Student: The target is Carrier domain-containing protein: MNKGPVTDEAICQIIGSVIPKAAARGGITPDMDLRADLGIDSLALMSIVFVLEEQVGIDAFSKVEQFVGAEAVSDIIDIVRQS

The starting nanobody, numbered sequentially along the chain, is: QVQLVESGGGPVEAGGSLRLSCAASGRTSDKMLYAWFRQAPGKEREFLSVLIWDLNATSIADSVKGRFTMSRDPAKITVYLQMNGLKPEDTAVYYCAALRNGYFSSYEEMLRSFDWGQGTQVTVSS

This is the structural model for those sequences.
Amino acid sequence: MNKGPVTDEAICQIIGSVIPKAAARGGITPDMDLRADLGIDSLALMSIVFVLEEQVGIDAFSKVEQFVGAEAVSDIIDIVRQS
Amino acid sequence: QVQLVESGGGPVEAGGSLRLSCAASGRTSDKMLYAWFRQAPGKEREFLSVLIWDLNATSIADSVKGRFTMSRDPAKITVYLQMNGLKPEDTAVYYCAALRNGYFSSYEEMLRSFDWGQGTQVTVSS
């Protein structure tokens, strides 16, 4: 487990891990819209929160309100970095 | 609509354990989130834990981590809250809630979209 600062790439990989492989094809970039580009619904979003807690070690559960309000991948990255 | 019936509450001595149950019926699906909340007198409803049904994946609030565990019975549409090491400050009405998969633009919209049980009282004596 990497103990250094989490990278934008690592966060994008986590997001890709909770959506169908077809939706993640071509990679995930910070400017992508969570709903329109990636089809992330409430189940996928909560899965992202769970994986972030486990792999990054942030208290994502306490930030669930911010995650629900996120529109783009960059918003997820910003929430994670504020931890 | 999903109907939710909690049970298993009651009086318990500090240090004791209880297992709350929540039976879901009606228009359920595998694409559901189930959650436990509690509300102590004079306080706002506190979010305790969530389970993603299809994945059997759970998360639990730091305030009760290590003492409370959420689980499900895959043979029924039933979720549980196992509460160990109970303290007087755990005294509250405990609510089961269910949320259908969807898209929400705010936390408030999400909270309004839960179906709620009537609650079960847990009273922890010192």

Tutor: Every structure and binding outcome here is a prediction from a modeled complex, not a measurement.

Student: What happens when the binder's tyrosine 107 changes to methionine?

Tutor: That candidate ranks worse than its parent, the starting design. Tyr107, in the CDR3 loop, rests against the target's Val64 and Glu65. With methionine the binder has no reliable placement, so a flexible chain may be a poor substitute for the flat ring.

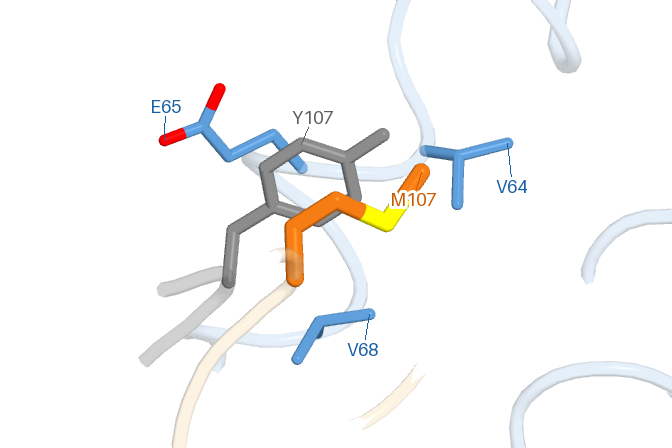
Tyrosine 107 to methionine near the target's Val64, Glu65 and Val68, with the old side chain gray, the new one orange and target residues blue. In every panel, a dashed line is a polar contact in that particular model; only those that persist from model to model count as bonds in the text.

Student: How about leucine 33 to glutamate with threonine 58 to serine?

Tutor: The pair is predicted to be damaging. Leu33 in CDR1 lies against the target's Leu43 and Met46, while Thr58 in CDR2 only grazes its Phe50. The new pose is uncertain. A charge on that oily patch is the likelier culprit, though neither change is isolated.

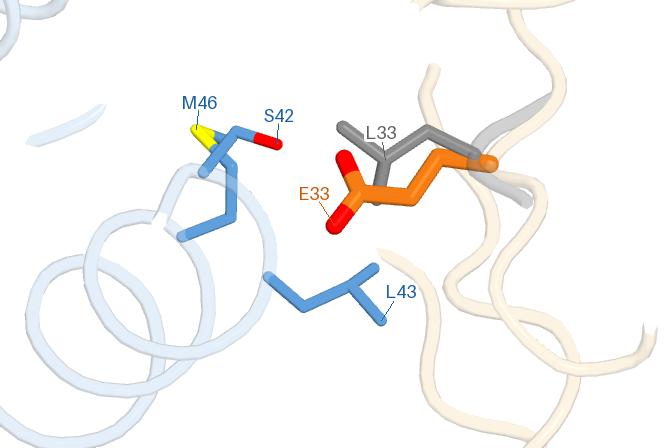
Leucine 33 to glutamate, overlaid on the parent's pose, near the target's Ser42, Leu43 and Met46.

Student: And tyrosine 107 to asparagine?

Tutor: It is inferior by the score, with no dependable pose. A short polar amide probably cannot cover the target's Val64 and Glu65 as the ring does.

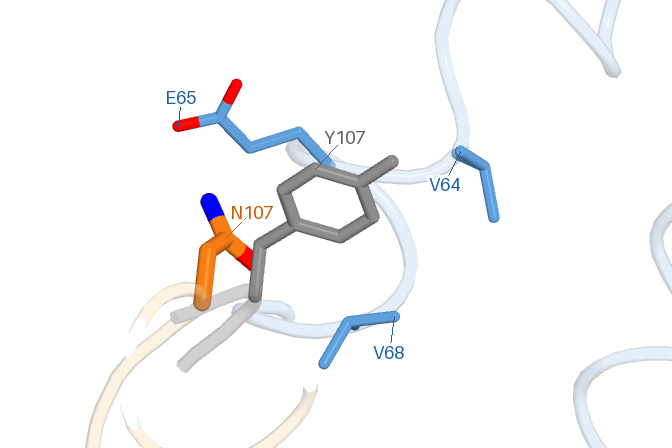
Tyrosine 107 to asparagine, overlaid on the parent's pose, near the target's Val64, Glu65 and Val68.

Student: What of lysine 31 to tyrosine with glycine 102 to glutamate?

Tutor: Predicted affinity decreases. In the parent, Lys31 in CDR1 touches the target's Leu43, and Gly102 in CDR3 uses its backbone to hydrogen-bond with the target's Ser42. Both positions gain bulk, but without a credible pose the cause stays open.

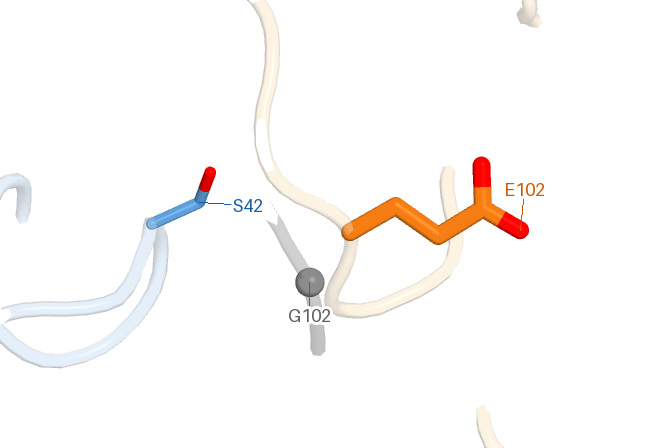
Glycine 102 to glutamate beside the target's Ser42.

Student: Suppose we combine isoleucine 52 to methionine, asparagine 101 to glycine, tyrosine 103 to histidine and phenylalanine 104 to tyrosine?

Tutor: The combination ranks worse. Ile52 in CDR2 sits on the target's helical Met46, Ser47 and Phe50. In CDR3, Asn101 hydrogen-bonds to the target's Asp41, Ser42 and Leu43, Tyr103 covers its Arg35 and the loop from Gly39 to Asp41, and Phe104 meets its Arg35 and Ser42. The candidate's placement is unclear, and no single change can be blamed.

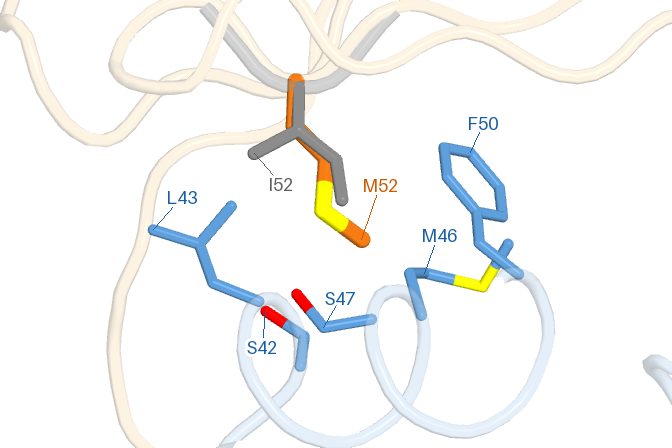
Isoleucine 52 to methionine, overlaid on the parent's pose, near the target's Met46, Ser47 and Phe50.

Student: What does serine 59 to lysine do?

Tutor: It is predicted to boost binding greatly, and this candidate becomes the parent. Ser59 in CDR2 touches the target's Phe50 and Phe61 and hydrogen-bonds to its Glu53. Lysine keeps the aromatic contacts and makes a salt bridge with Glu53. It plausibly suits the spot because its hydrocarbon stem can lie along the rings while its charged tip meets the acid.

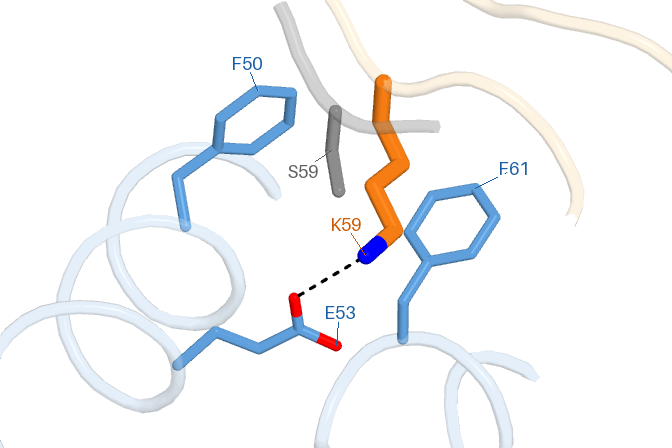
Serine 59 to lysine among the target's Phe50, Glu53 and Phe61.

Student: From there, asparagine 101 to serine?

Tutor: Predicted affinity falls. Serine still touches the target's Leu43, but loses the hydrogen bonds to Asp41, Ser42 and the nearby backbone. It seems to offer nothing in exchange.

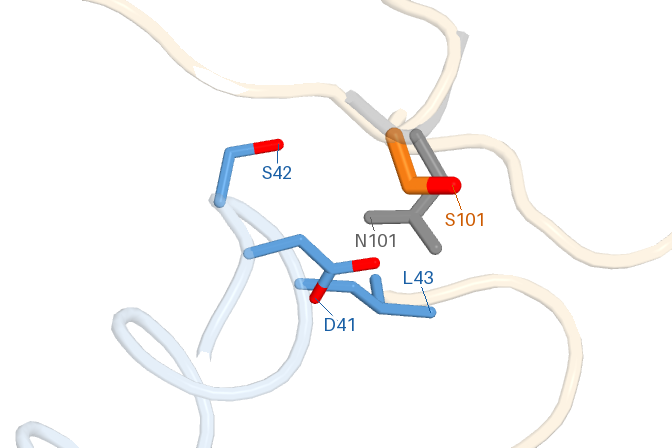
Asparagine 101 to serine near the target's Asp41, Ser42 and Leu43.

Student: And glycine 102 to valine?

Tutor: That ranks far worse, and no trustworthy pose emerges. Valine branches right beside the backbone, which may hinder the close approach needed for hydrogen bonding to the target's Ser42.

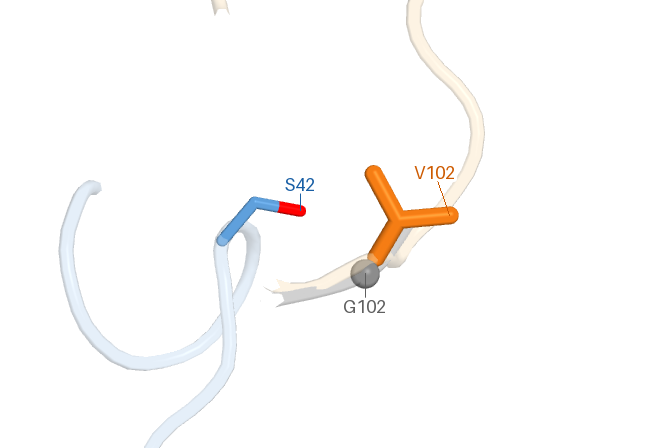
Glycine 102 to valine beside the target's Ser42.

Student: How does asparagine 101 to aspartate fare?

Tutor: It is predicted to be severely damaging. Aspartate has nearly the same shape, but puts a negative charge next to the target's Asp41. The hydrogen bonds and the contact with the target's Leu43 disappear, and repulsion is a likely reason.

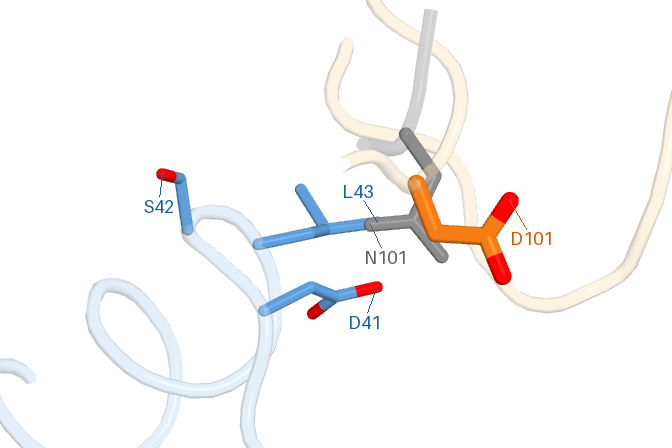
Asparagine 101 to aspartate near the target's Asp41, Ser42 and Leu43.

Student: What about threonine 58 to asparagine, lysine 59 to serine, glycine 102 to aspartate and tyrosine 107 to tryptophan?

Tutor: This candidate is superior by the score, and all four changes pass into the new parent. Where Tyr107 by now touches only the target's Glu65, tryptophan spans Val64, Glu65 and Val68 and hydrogen-bonds to Glu65. Asp102 keeps the backbone bonds to the target's Ser42, so glycine is not required. Asn58 stays marginal, and Ser59 trades the salt bridge back for a hydrogen bond.

Elsewhere, the binder's Phe47, Ile52 and Ala61 pick up contacts with the target's Val64, Ser47 and Phe61, respectively, and its Glu108 no longer sits near the like-charged Glu65. These gains may offset the lost bridge, but the credit belongs to the set.

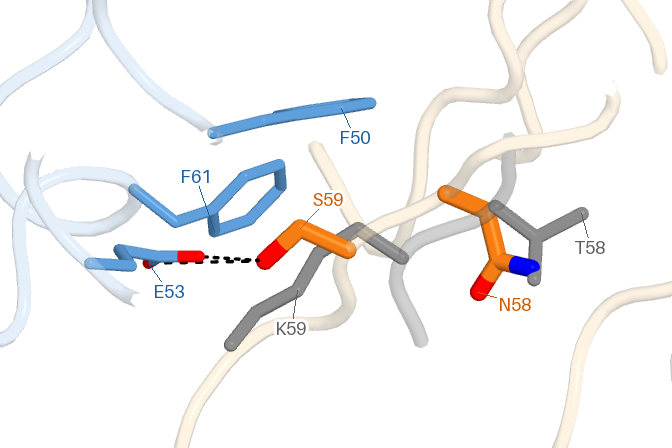
Lysine 59 to serine and threonine 58 to asparagine near the target's Phe50, Glu53 and Phe61.

Student: What if tryptophan 107 goes back to tyrosine?

Tutor: The reversal is predicted to diminish binding sharply, and the pose becomes uncertain. This isolates tryptophan's value in the current parent. Its larger ring system probably covers the target's two valines better, while its ring NH can bond to Glu65.

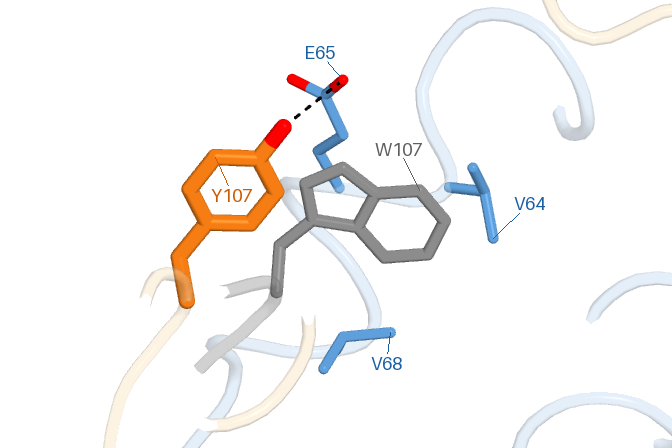
Tryptophan 107 to tyrosine near the target's Val64, Glu65 and Val68.

Student: And tyrosine 103 to phenylalanine with phenylalanine 104 to threonine?

Tutor: That is far inferior by the score, with no convincing placement. Position 103 loses its hydroxyl at the target's polar loop, and position 104 loses the ring lying against the target's Ser42. Either could matter.

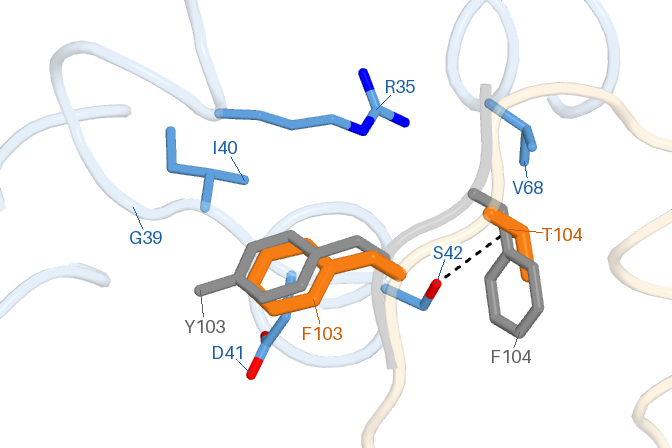
Tyrosine 103 to phenylalanine and phenylalanine 104 to threonine, with the target's Arg35, Gly39 to Ser42, and Val68.

Student: How about aspartate 102 to serine with tyrosine 103 to leucine?

Tutor: Predicted affinity drops steeply. Ser102 preserves the backbone bonds to the target's Ser42. Leu103 still touches the target's Gly39, Ile40 and Asp41, but no longer reaches Arg35. That hints at a need for tyrosine's long ring, although losing aspartate may also contribute.

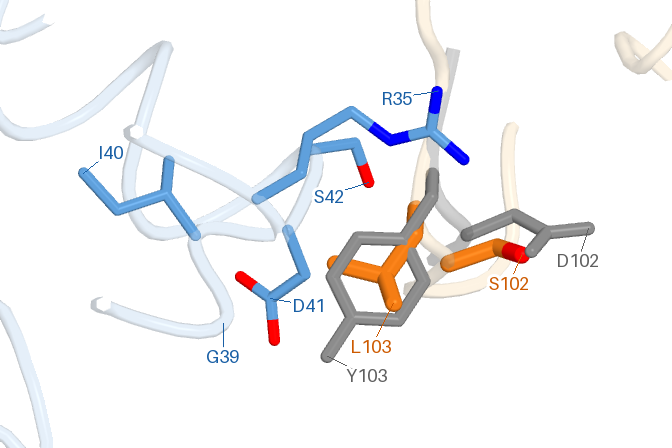
Tyrosine 103 to leucine and aspartate 102 to serine near the target's Arg35 and Gly39 to Ser42.

Student: What comes of alanine 57 to arginine, asparagine 101 to aspartate, tyrosine 103 to glutamate and methionine 110 to leucine?

Tutor: Together they rank much worse, and the pose is unresolved. In the parent, Ala57 in CDR2 touches the target's Phe50, and Met110 in CDR3 its Val68. Acids at 101 and 103 would flank Asp102 near the target's Asp41. Repulsion would fit the earlier result for Asp101 alone, though the other changes may add to it.

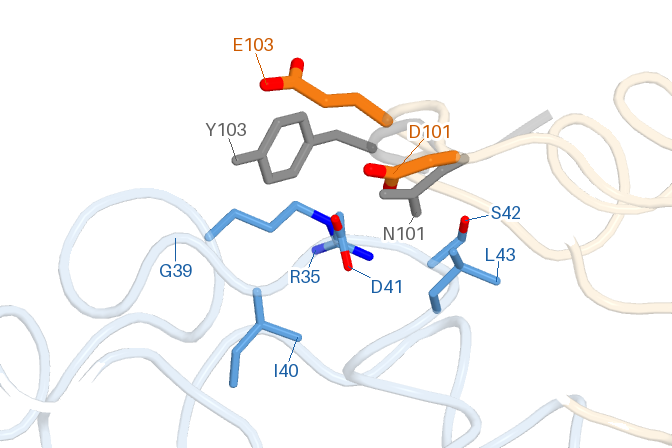
Asparagine 101 to aspartate and tyrosine 103 to glutamate near the target's Arg35 and Gly39 to Leu43.

Student: And isoleucine 52 to valine, leucine 55 to histidine, phenylalanine 104 to isoleucine and methionine 110 to leucine?

Tutor: The set is predicted to be highly damaging. Valine shortens the side chain facing the target's Met46, Ser47 and Phe50, and isoleucine removes the ring by its Ser42. Leu55 in CDR2 only brushes the target's Ser47. Lost packing is plausible, but no reliable pose supports it or shows what leucine does near Val68.

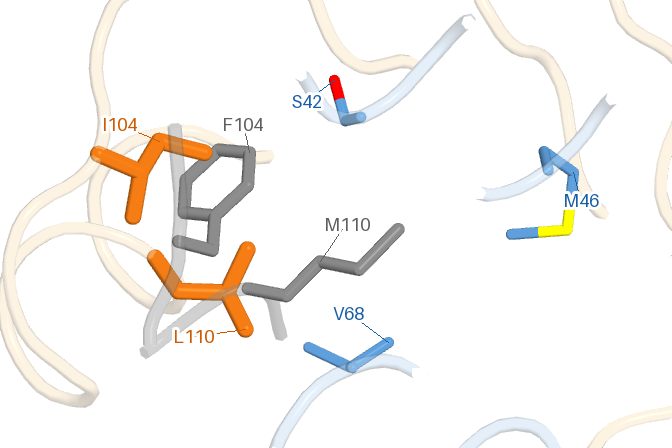
Phenylalanine 104 to isoleucine and methionine 110 to leucine, overlaid on the parent's pose, near the target's Ser42, Met46 and Val68.

Student: What about asparagine 101 to proline with methionine 110 to leucine?

Tutor: The pair is predicted to be advantageous, and both changes carry forward. Leu110 keeps the contact with the target's Val68. Pro101 touches the target's Leu43 but gives up asparagine's hydrogen bonds. The binder's Val50 also loses the target's Phe50 and Phe61, and Ile52 loses Phe50.

The contacts therefore do not explain the gain. Proline might hold CDR3 in a useful shape, which serine would not, but its effect cannot be separated from leucine's.

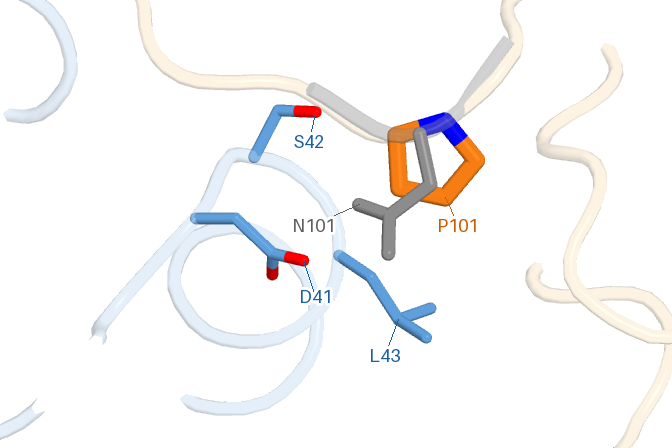
Asparagine 101 to proline near the target's Asp41, Ser42 and Leu43.

Student: How do leucine 33 to tyrosine, aspartate 102 to leucine, tyrosine 103 to aspartate and serine 106 to alanine fare together?

Tutor: They are predicted to diminish binding greatly, leaving the placement in doubt. Tyrosine may crowd the space Leu33 fills against the target's Ser42, Leu43 and Met46, and Leu102 adds bulk beside Ser42. Asp103 brings an acid toward the target's Asp41 and removes a tyrosine that now hydrogen-bonds to the Gly39 backbone. The binder's Ser106 has little contact to lose. The blame cannot be apportioned.

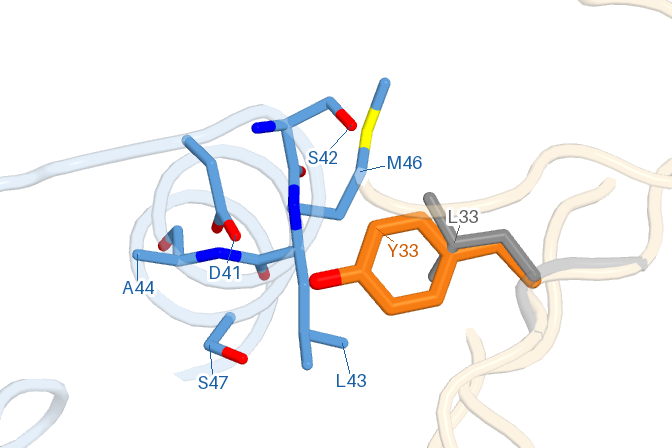
Leucine 33 to tyrosine, overlaid on the parent's pose, near the target's Asp41 to Ala44, Met46 and Ser47.

Student: And leucine 33 to valine, leucine 99 to proline, proline 101 to methionine and serine 105 to asparagine?

Tutor: This ranks far worse, without a dependable pose. Valine offers less reach toward the target's Leu43 and Met46. In CDR3, Leu99 only skims the target's Ser42, and Ser105 its Val68 and Gly69, but adding one proline and removing another could reshape the loop. Each explanation is tentative.

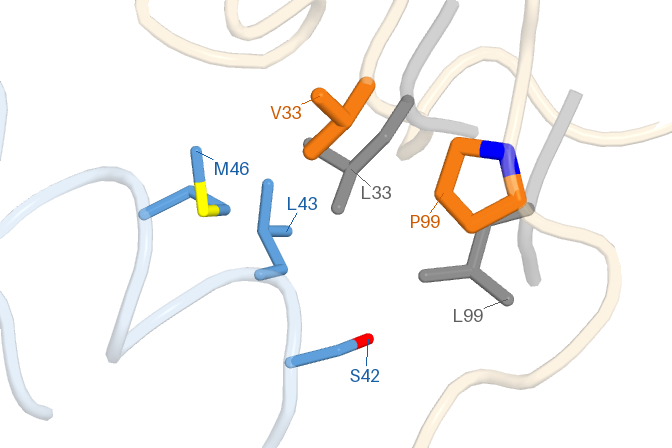
Leucine 33 to valine and leucine 99 to proline near the target's Ser42, Leu43 and Met46.

Student: Which design is best overall?

Tutor: The one carrying Asn58, Pro101, Asp102, Trp107 and Leu110, with position 59 back at serine. It ranks far better than the start, and its interface is predicted with confidence.

Its sequence is: QVQLVESGGGPVEAGGSLRLSCAASGRTSDKMLYAWFRQAPGKEREFLSVLIWDLNANSIADSVKGRFTMSRDPAKITVYLQMNGLKPEDTAVYYCAALRPDYFSSWEELLRSFDWGQGTQVTVSS

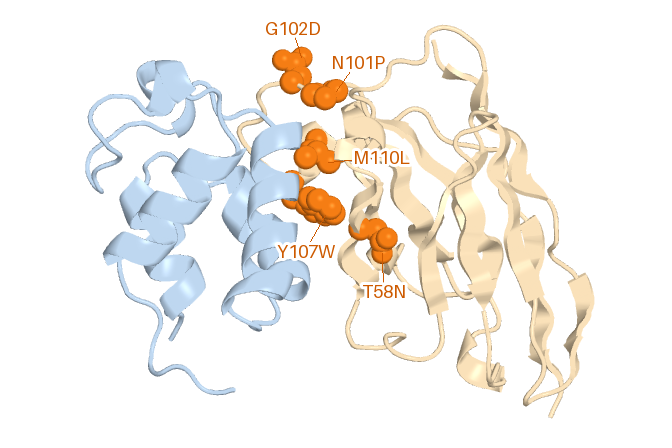
The final complex, with the target pale blue, the binder pale orange and side chains that differ from the start as orange spheres.

Student: What does this target want from a binder?

Tutor: The predictions favor nonpolar cover for its helices. The clearest preference is tryptophan at binder position 107, across the target's Val64, Glu65 and Val68, with Leu110 alongside. Leu33 and Ile52 cover the target's Leu43 and Met46, Ala57 meets its Phe50, and framework Phe47 and Ala61 meet its Phe61. Position 59 suits a partner for the target's Glu53: lysine is favored as a lone change, though serine serves in the best design.

Around the target's Ser42, they favor a backbone at 102 that can hydrogen-bond, Tyr103 reaching Arg35, and Phe104, although those two rings are only altered alongside other changes. Position 101 suits asparagine, or proline paired with Leu110.

They disfavor smaller side chains at 107, valine at 102, serine at 101 and, less certainly, charge at 33. Acids are best kept from 101 and probably 103, near the target's Asp41, even though aspartate fits at 102.